# Side-chain preferences at the interface of a minibinder and a HIT domain protein

The target is a HIT domain-containing protein from the unclassified Microgenomates group: MKQCPFCQIVNKQIPALTVYEDRDFMAFLDIYPKVYGHTLVIPKKHYRWVYDVKPYTKYWQLARQIGLAALRAFNARWISFMTVGEEVPHAHIHVLPRTEADHQPAVVNFSKIVKLSRNQLKAIAIRLKQEMGGV

The starting design is a 94-residue minibinder: GPSSAEASELAARALAKLRRLIYLIIAEELGEEEWEEDAETFESFFSFAANNITNPPWVSDFEKKGDKLTLTVAYFLPGSSEPQTAELELTKKR

The two are predicted to dock like this:
């Protein structure tokens, strides 16, 4: 059976640009970002839907912490949070740092990808880790 | 705005954070090689930034070519909605 890609990331079977990890949760960059600093926050346990995730309050607290880190890291002007869930059947929160100049509508257009190099994405991840209190 | 002493302290903290970020990138992405800061690019940018920026600059890109490492540093001028960039250079130590 085909394992879901986020479970493969949790099990270190495929690489991710990790921003945060603890016992229950993982956060990593979306490599097809819709905005600068686009981050995904997932439970390590495979839940299908965001509203099933436990511990629920701590899951959303982590998403908030990632958003606040992006405000400090890149001078983002606000944070959008979205749950979509169609493409990957594993609960994930999109953390979307926004600026007036990001060329996105109020509801982020998921067909519009920001072109960032691998090194640009790596630098973003390291900067966000710095703001989260990591190395 | 803040007093002259407060502004100087904020700028110093912002630049210290940038320096820590540079060393984090080197440690995570460039391995155990040691790198020497190019005095001209570092002194030029740090002097400029100490007097002209209010929020921490960050590294938005980096590129290694042989024994040269170039970091692209992004920063905001006061009142600007668009970041500016500068380049910092390092050379591999012997």
């Amino acid at each position: 059976m085909k394992q879901c890609p986020f479970c493969q990331i949790v099990n270190k079977q495929i690489p991710a640009l990790t921003v945060y990890e603890d016992r229950d949760f993982m956060a990593f960059l979306d490599i097809y970002p819709k905005v600068y600093g686009h981050t995904l926050v997932i439970p390590k346990k495979h839940y299908r839907w965001v509203y099933d995730v436990k511990p629920y309050t701590k899951y959303w607290q982590l998403a908030r912490q990632i958003g606040l880190a992006a405000l400090r890291a890149f001078n983002a002007r606000w944070i959008s949070f979205m749950t979509v869930g169609e493409e990957v059947p594993h609960a994930h929160i999109h953390v979307l740092p926004r600026t007036e100049a990001d060329h996105q509508p109020a509801v982020v257009n998921f067909s519009k990808i920001v072109k960032l190099s691998r090194n640009q994405l790596k630098a973003i991840a390291i900067r966000l880790k710095q703001e989260m209190g990591g190395v | 705005g803040p007093s002259s002493a407060e502004a100087s302290e904020l700028a110093a903290r912002a630049l210290a954070k940038l320096r820590r970020l540079i060393y984090l990138i080197i440690a995570e992405e460039l391995g155990e090689e040691e790198w020497e800061e190019d005095a001209e690019t570092f002194e030029s940018f740090f002097s400029f930034a100490a007097n002209n920026i209010t929020n921490p600059p960050w590294v938005s890109d980096f590129e290694k070519k042989g024994d040269k490492l170039t970091l692209t540093v992004a920063y905001f001028l006061p009142g600007s909605s668009e970041p500016q960039t500068a380049e910092l250079e390092l050379t591999k130590k012997r």

The site centers on the target's helical stretch from Asn119 to Glu131, with Tyr36, Phe74 and Asn75 alongside. The binder meets it with its first helix, its second strand and two loop residues. All structures and binding outcomes here are computed, not measured. Each variant is compared with the parent, the best design up to that point. Mutated residues always belong to the binder, and their contact partners to the target.

## 1. F62M

Phe62, on the binder's second strand, rests against Asn119, Lys122 and Ala123 and makes a backbone hydrogen bond to Asn119. Swapped into the parent, F62M severely impairs predicted binding and is dropped. No reliable complex emerges. Methionine is hydrophobic but flexible, so this patch may need a broad, rigid, nonpolar ring.

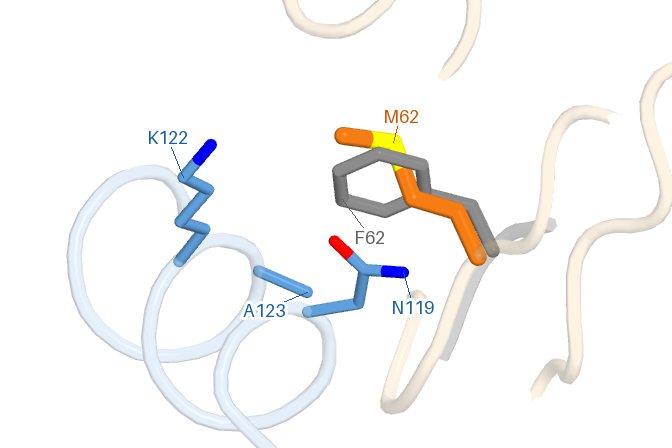
F62M beside Asn119, Lys122 and Ala123, with the old side chain gray, the new one orange and target residues blue. Only one of the repeated predictions is pictured each time, with dashes for its possible hydrogen bonds; only those that persist from model to model count as bonds in the text.

## 2. F62Y

F62Y adds a hydroxyl to the ring lying against Asn119, Lys122 and Ala123. Predicted binding gets worse, and phenylalanine stays. Tyr62 retains the backbone hydrogen bond and contacts Asn119 and Ala123, but loses Lys122, while binder Glu29 gains a contact with Ile126. The ring seems to preserve the docking, with the hydroxyl fitting poorly.

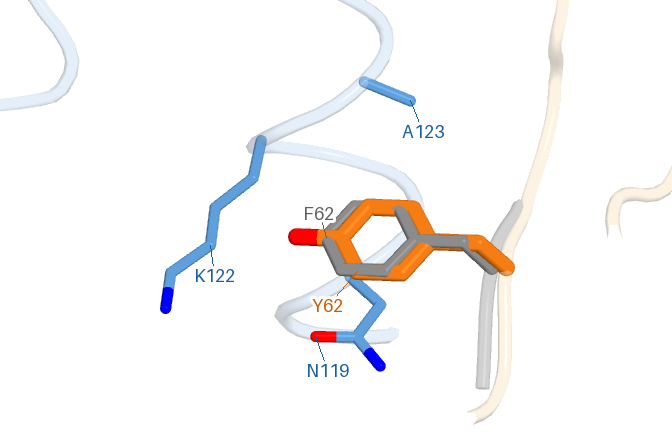
F62Y with target Asn119, Lys122 and Ala123.

## 3. R20E and D61N

Arg20 on the first helix only grazes Gln130, and Asp61 on the second strand leans on Gln120. Together, R20E and D61N likely favor complex formation, and this variant becomes the parent. Glu20 forms a hydrogen bond to Gln130, and Asn61 maintains the Gln120 contact. The added bond is a plausible cause, although the two mutations cannot be separated.

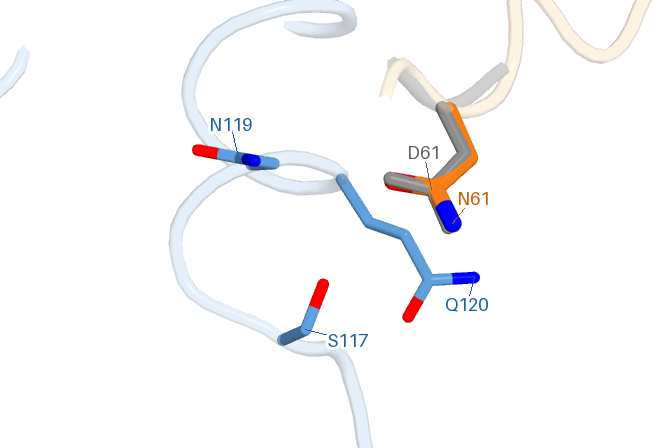
D61N with target Ser117, Asn119 and Gln120.

## 4. E28R and S60R

Helix residue Glu28 contacts Ile126 and forms a salt bridge with Lys129, while strand residue Ser60 brushes Tyr36, Gln120 and Ala123. For this binder, E28R with S60R is predicted to hinder binding greatly, and neither is kept. The variant cannot be docked with confidence. Arg28 would face a like charge, and Arg60 may crowd the interface.

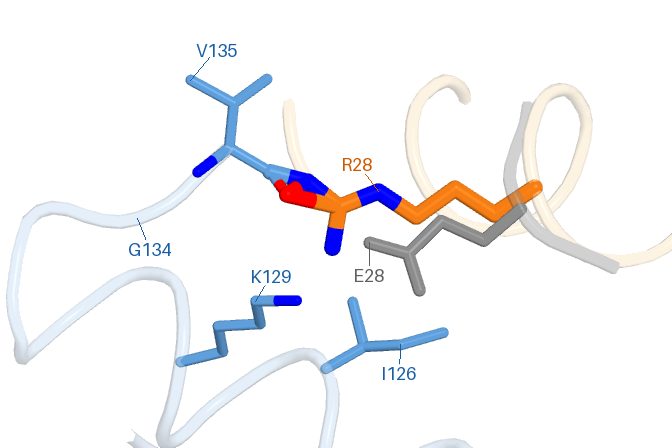
E28R with target Ile126, Lys129, Gly134 and Val135.

## 5. L24A and F62L

L24A shortens a helix side chain that lies against Gln130, and F62L removes the ring over Asn119, Lys122 and Ala123. The pair sharply weakens predicted binding and is discarded. The binder's placement becomes uncertain. Both mutations reduce nonpolar surface, though the methionine variant suggests that losing the ring could be enough.

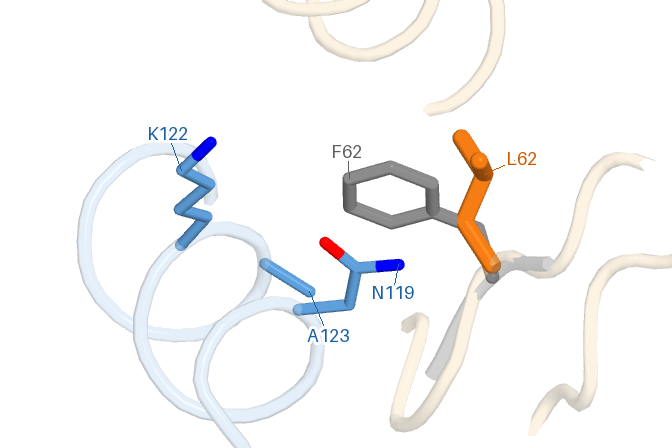
F62L, overlaid on the parent's pose, with target Asn119, Lys122 and Ala123.

## 6. F62V and F76R

Here valine replaces the Phe62 ring at the Asn119 patch, and arginine replaces loop residue Phe76, which touches Asn75. Predicted binding gets much worse, so the parent stands. No dependable arrangement is found. Valine is probably too short to cover the patch, while the share due to Arg76 is unknown.

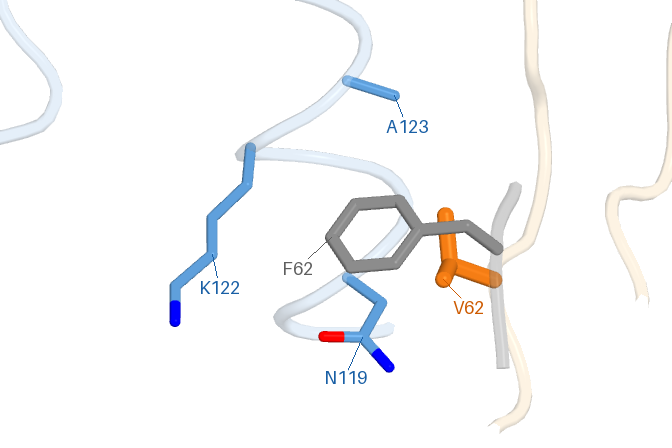
F62V with target Asn119, Lys122 and Ala123.

## 7. F62R and F76I

The same phenylalanines, contacting the Asn119 patch and Asn75 respectively, now become arginine and isoleucine. F62R with F76I likely disfavors complex formation strongly, and both are set aside. Again there is no trustworthy structure. Arg62 would bring positive charge next to Lys122 as well as removing the ring, but its effect is not isolated.

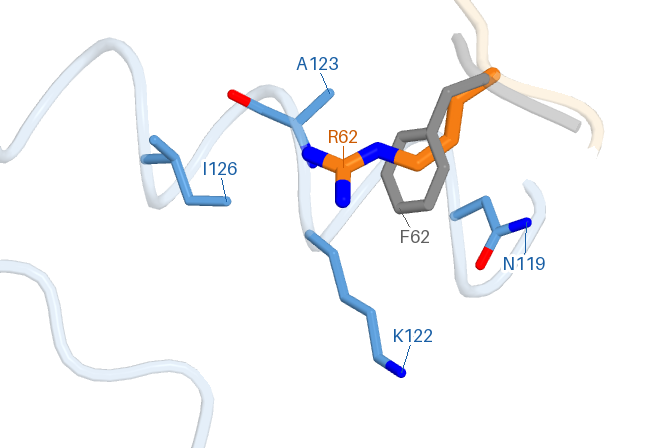
F62R, overlaid on the parent's pose, with target Asn119, Lys122, Ala123 and Ile126.

## 8. I25L and N61S

Ile25 on the helix contacts Ile126, and Asn61 contacts Gln120. I25L with N61S is predicted to hinder binding severely and is not retained. Leu25 reaches both Ala123 and Ile126, but Ser61 only skims Gln120 and its neighbors, and binder Phe62 loses Ala123. Serine may be too short, or leucine's different branching may disturb the fit.

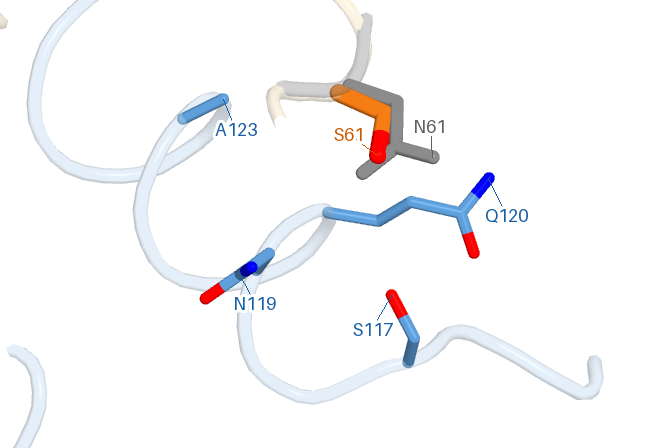
N61S with target Ser117, Asn119, Gln120 and Ala123.

## 9. W58V

Trp58, on the second strand, hydrogen-bonds to Tyr36 and nestles against Tyr36, Phe74 and Arg127. Introduced into the parent, W58V greatly impairs predicted binding, so tryptophan remains. Val58 makes only glancing contact with Ala73 and Phe74. The large indole appears to span these separate target segments, and valine supplies neither its reach nor its hydrogen-bond donor.

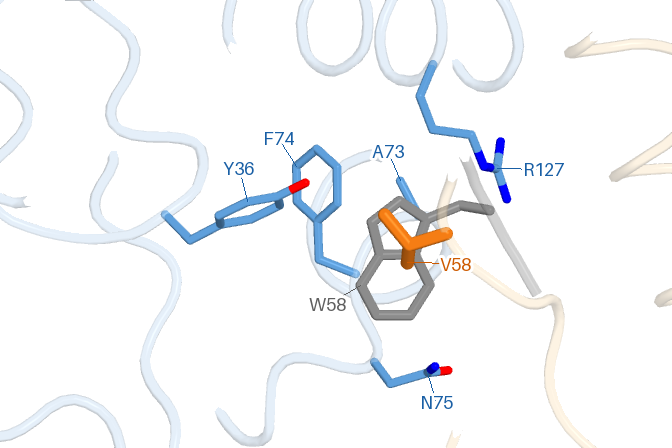
W58V with target Tyr36, Ala73, Phe74, Asn75 and Arg127.

## 10. P56R and F76K

Both mutations fall in loops, where Pro56 lightly touches Asn75 and Arg127, and Phe76 rests against Asn75. Predicted binding stays about where it was, and the parent is unchanged. Arg56 contacts Arg72 and makes a backbone hydrogen bond to Asn75, Lys76 has no lasting partner, and binder Lys17 gains contact with Gln130. Either the gains offset the loss or these positions matter little.

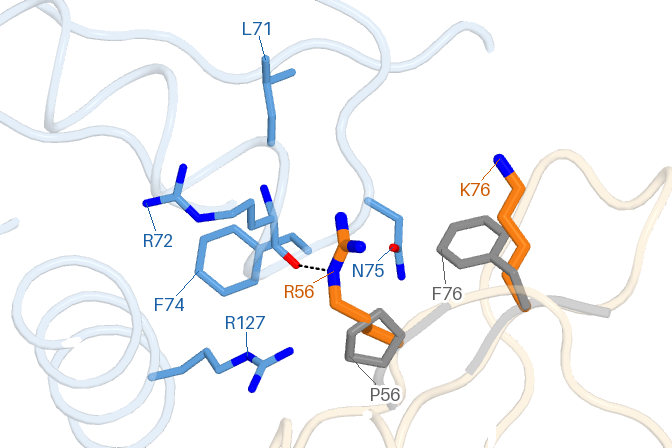
P56R and F76K with target Leu71, Arg72, Phe74, Asn75 and Arg127.

## 11. K17R and P83K

Helix residue Lys17 has a salt bridge with Glu131 and a backbone hydrogen bond to Gln130, and sits near the like-charged Arg127. Loop residue Pro83 has no persistent contact. K17R with P83K likely favors complex formation, and both pass into the new parent.

Arg17 keeps lysine's interactions, lies against Gln130 and adds a hydrogen bond to that residue's backbone. Binder Leu21 also reaches Gln130, whereas Lys83 just grazes Tyr36. Arginine's broad guanidinium group, with its extra donors, is the likelier explanation, though it is not tested alone.

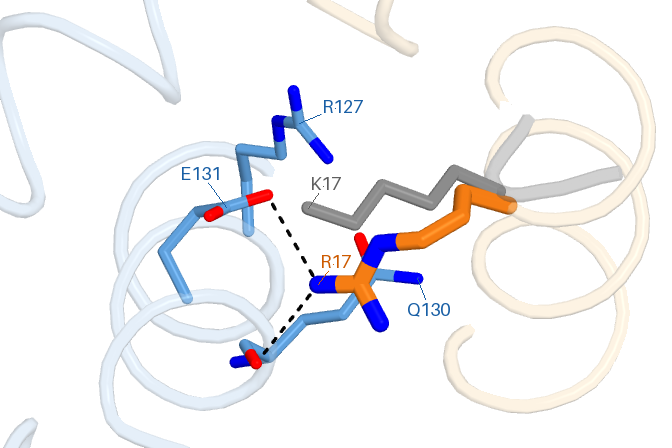
K17R with target Arg127, Gln130 and Glu131.

## 12. E20K and N61D

Glu20 hydrogen-bonds to Gln130, and Asn61 leans on Gln120. E20K restores a positive charge at the first position and N61D the original residue at the second. The combination is expected to hinder binding and is rejected. Asp61 still contacts Gln120, but Lys20 loses the hydrogen bond, and binder Leu24 loses Gln130 too. This mirrors variant 3 and suggests that Gln130 favors an acceptor here, without excluding a role for Asn61.

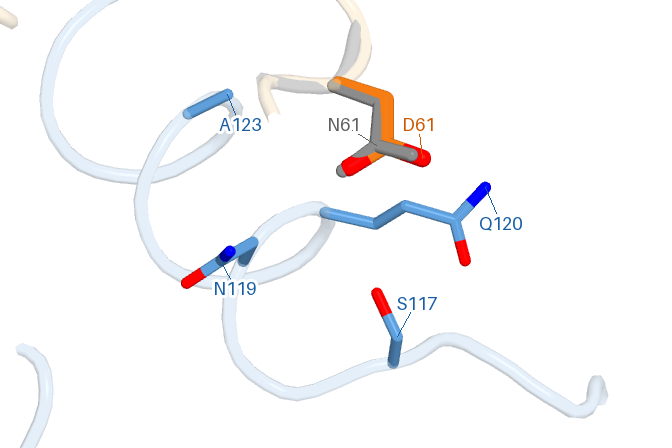
N61D with target Ser117, Asn119, Gln120 and Ala123.

## 13. I25V

I25V trims one carbon from a helix side chain that meets Ile126. It does not appreciably alter predicted binding, and the parent keeps isoleucine. Val25 still contacts Ile126, so a smaller β-branched residue seems sufficient. Binder Phe62 loses Ala123, as in variant 8, suggesting that this loss alone does not explain that earlier decline.

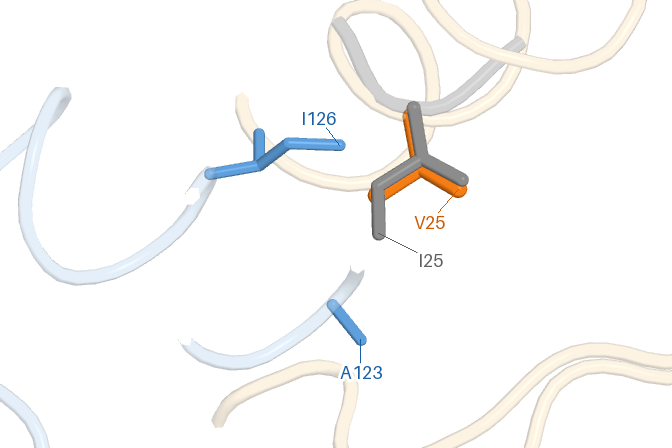
I25V with target Ala123 and Ile126.

## 14. L24Y and E28S

In the parent, Leu24 contacts Gln130 and Val135, while Glu28 contacts Ile126 and pairs with Lys129. With L24Y and E28S, predicted binding gets far worse, and neither goes forward. Tyr24 touches Ile126 and Val135 but leaves Gln130, Ser28 holds no stable contact, and binder Glu20 loses its hydrogen bond. The missing salt bridge and the weakened hold on Gln130 may both contribute.

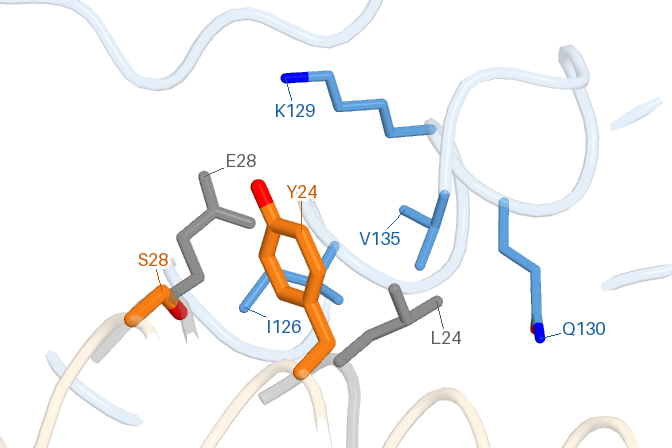
L24Y and E28S with target Ile126, Lys129, Gln130 and Val135.

## 15. F62H

F62H offers a different aromatic ring to Asn119, Lys122 and Ala123, the partners of Phe62. It likely disfavors complex formation strongly and is dropped. The prediction settles on no convincing complex. Histidine is smaller and more polar than phenylalanine, so aromatic character alone appears insufficient.

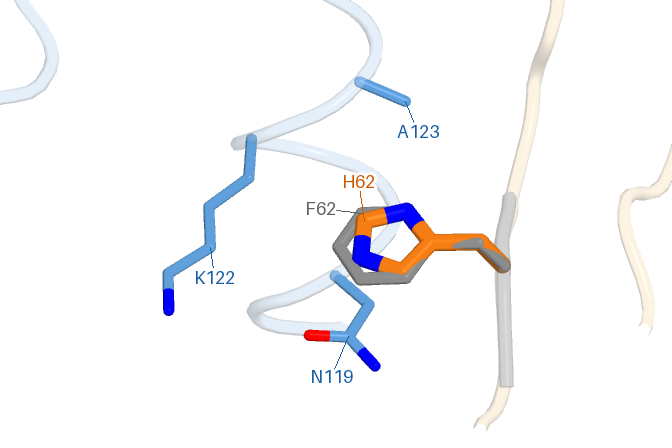
F62H, overlaid on the parent's pose, with target Asn119, Lys122 and Ala123.

## 16. L24M

L24M places an unbranched side chain where leucine meets Gln130 and Val135. This mutation is predicted to help binding, and the variant becomes the parent. Met24 keeps Gln130 and exchanges Val135 for Ile126. Its length and flexibility probably let it lie along the target helix and touch both residues, which neither leucine nor tyrosine does.

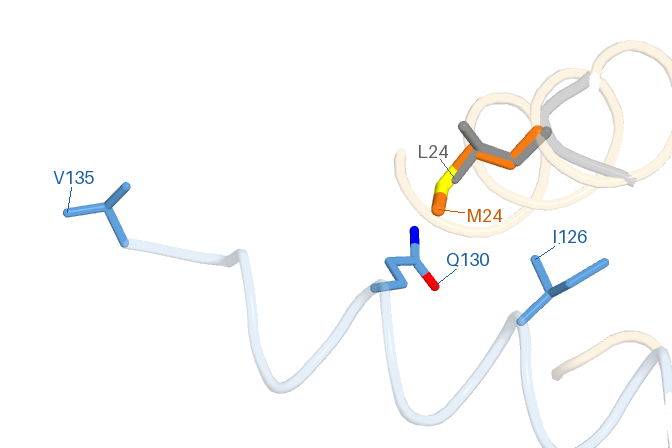
L24M with target Ile126, Gln130 and Val135.

## 17. E28A and V59Y

E28A removes the side chain that contacts Ile126 and pairs with Lys129, and V59Y enlarges a strand residue that brushes Ala123. Together they badly impair predicted binding and are discarded. No well-defined complex results. Loss of the salt bridge would fit the other variants at position 28, although tyrosine's bulk may also interfere.

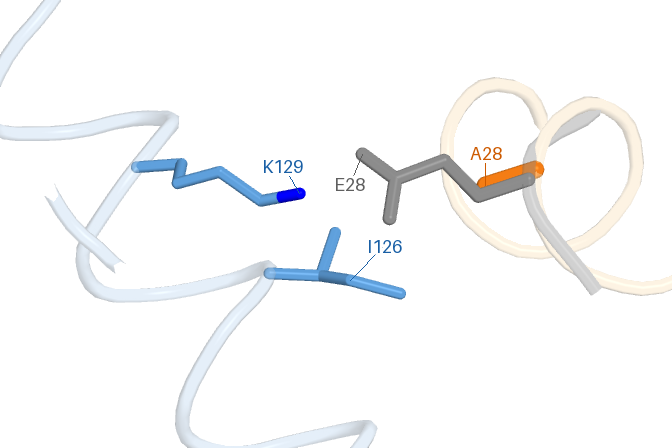
E28A, overlaid on the parent's pose, with target Ile126 and Lys129.

## 18. L21E and E29Q

Along the helix, Leu21 lies against Ile126, Arg127 and Gln130, and Glu29 contacts Lys122 and forms a salt bridge with it. When these become glutamate and glutamine, predicted binding gets much worse, and the parent is retained.

Glu21 forms a salt bridge with Arg127 but loses Ile126 and Gln130, while Gln29 keeps contact with Lys122 through a hydrogen bond. Binder Pro57 gains a backbone hydrogen bond to Arg127, and the repulsive approach of binder Arg17 to Arg127 disappears. These gains apparently cannot repay the lost nonpolar contact, the lost Lys122 salt bridge, or both.

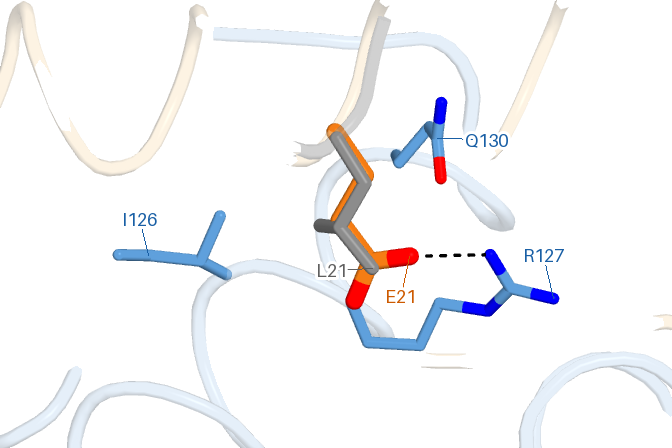
L21E with target Ile126, Arg127 and Gln130.

## The resulting design and the target's preferences

The best design overall is variant 16, carrying K17R, R20E, L24M, D61N and P83K: GPSSAEASELAARALARLRELIYMIIAEELGEEEWEEDAETFESFFSFAANNITNPPWVSNFEKKGDKLTLTVAYFLPGSSEKQTAELELTKKR

Its predicted binding is far better than that of the starting design, and its interface is modeled with confidence.

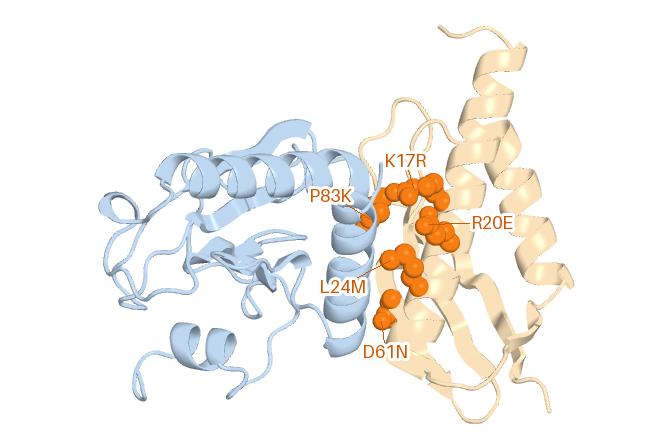
The final complex, with the target pale blue, the binder pale orange and side chains that differ from the start shown as orange spheres.

The predictions favor two aromatic anchors on the binder's second strand: Phe62 against target Asn119, Lys122 and Ala123, and Trp58 among Tyr36, Phe74 and Arg127. On the binder's helix, they favor nonpolar side chains around target Ile126, namely leucine at 21, methionine at 24, and isoleucine or valine at 25.

The favored polar residues complement their target partners: Arg17 with Gln130 and Glu131, Glu20 with Gln130, Glu28 with Lys129, Glu29 with Lys122, and Asn61 with Gln120. Support for these, and for Leu21, comes from paired mutations and is less certain. Loop positions 56 and 76 appear more tolerant.

The predictions argue against replacing Phe62, even with another aromatic residue, and against shrinking Trp58. More tentatively, they disfavor removing the negative charges at 28 and 29, shortening residue 61, or giving up the nonpolar contact at 21 for a new salt bridge.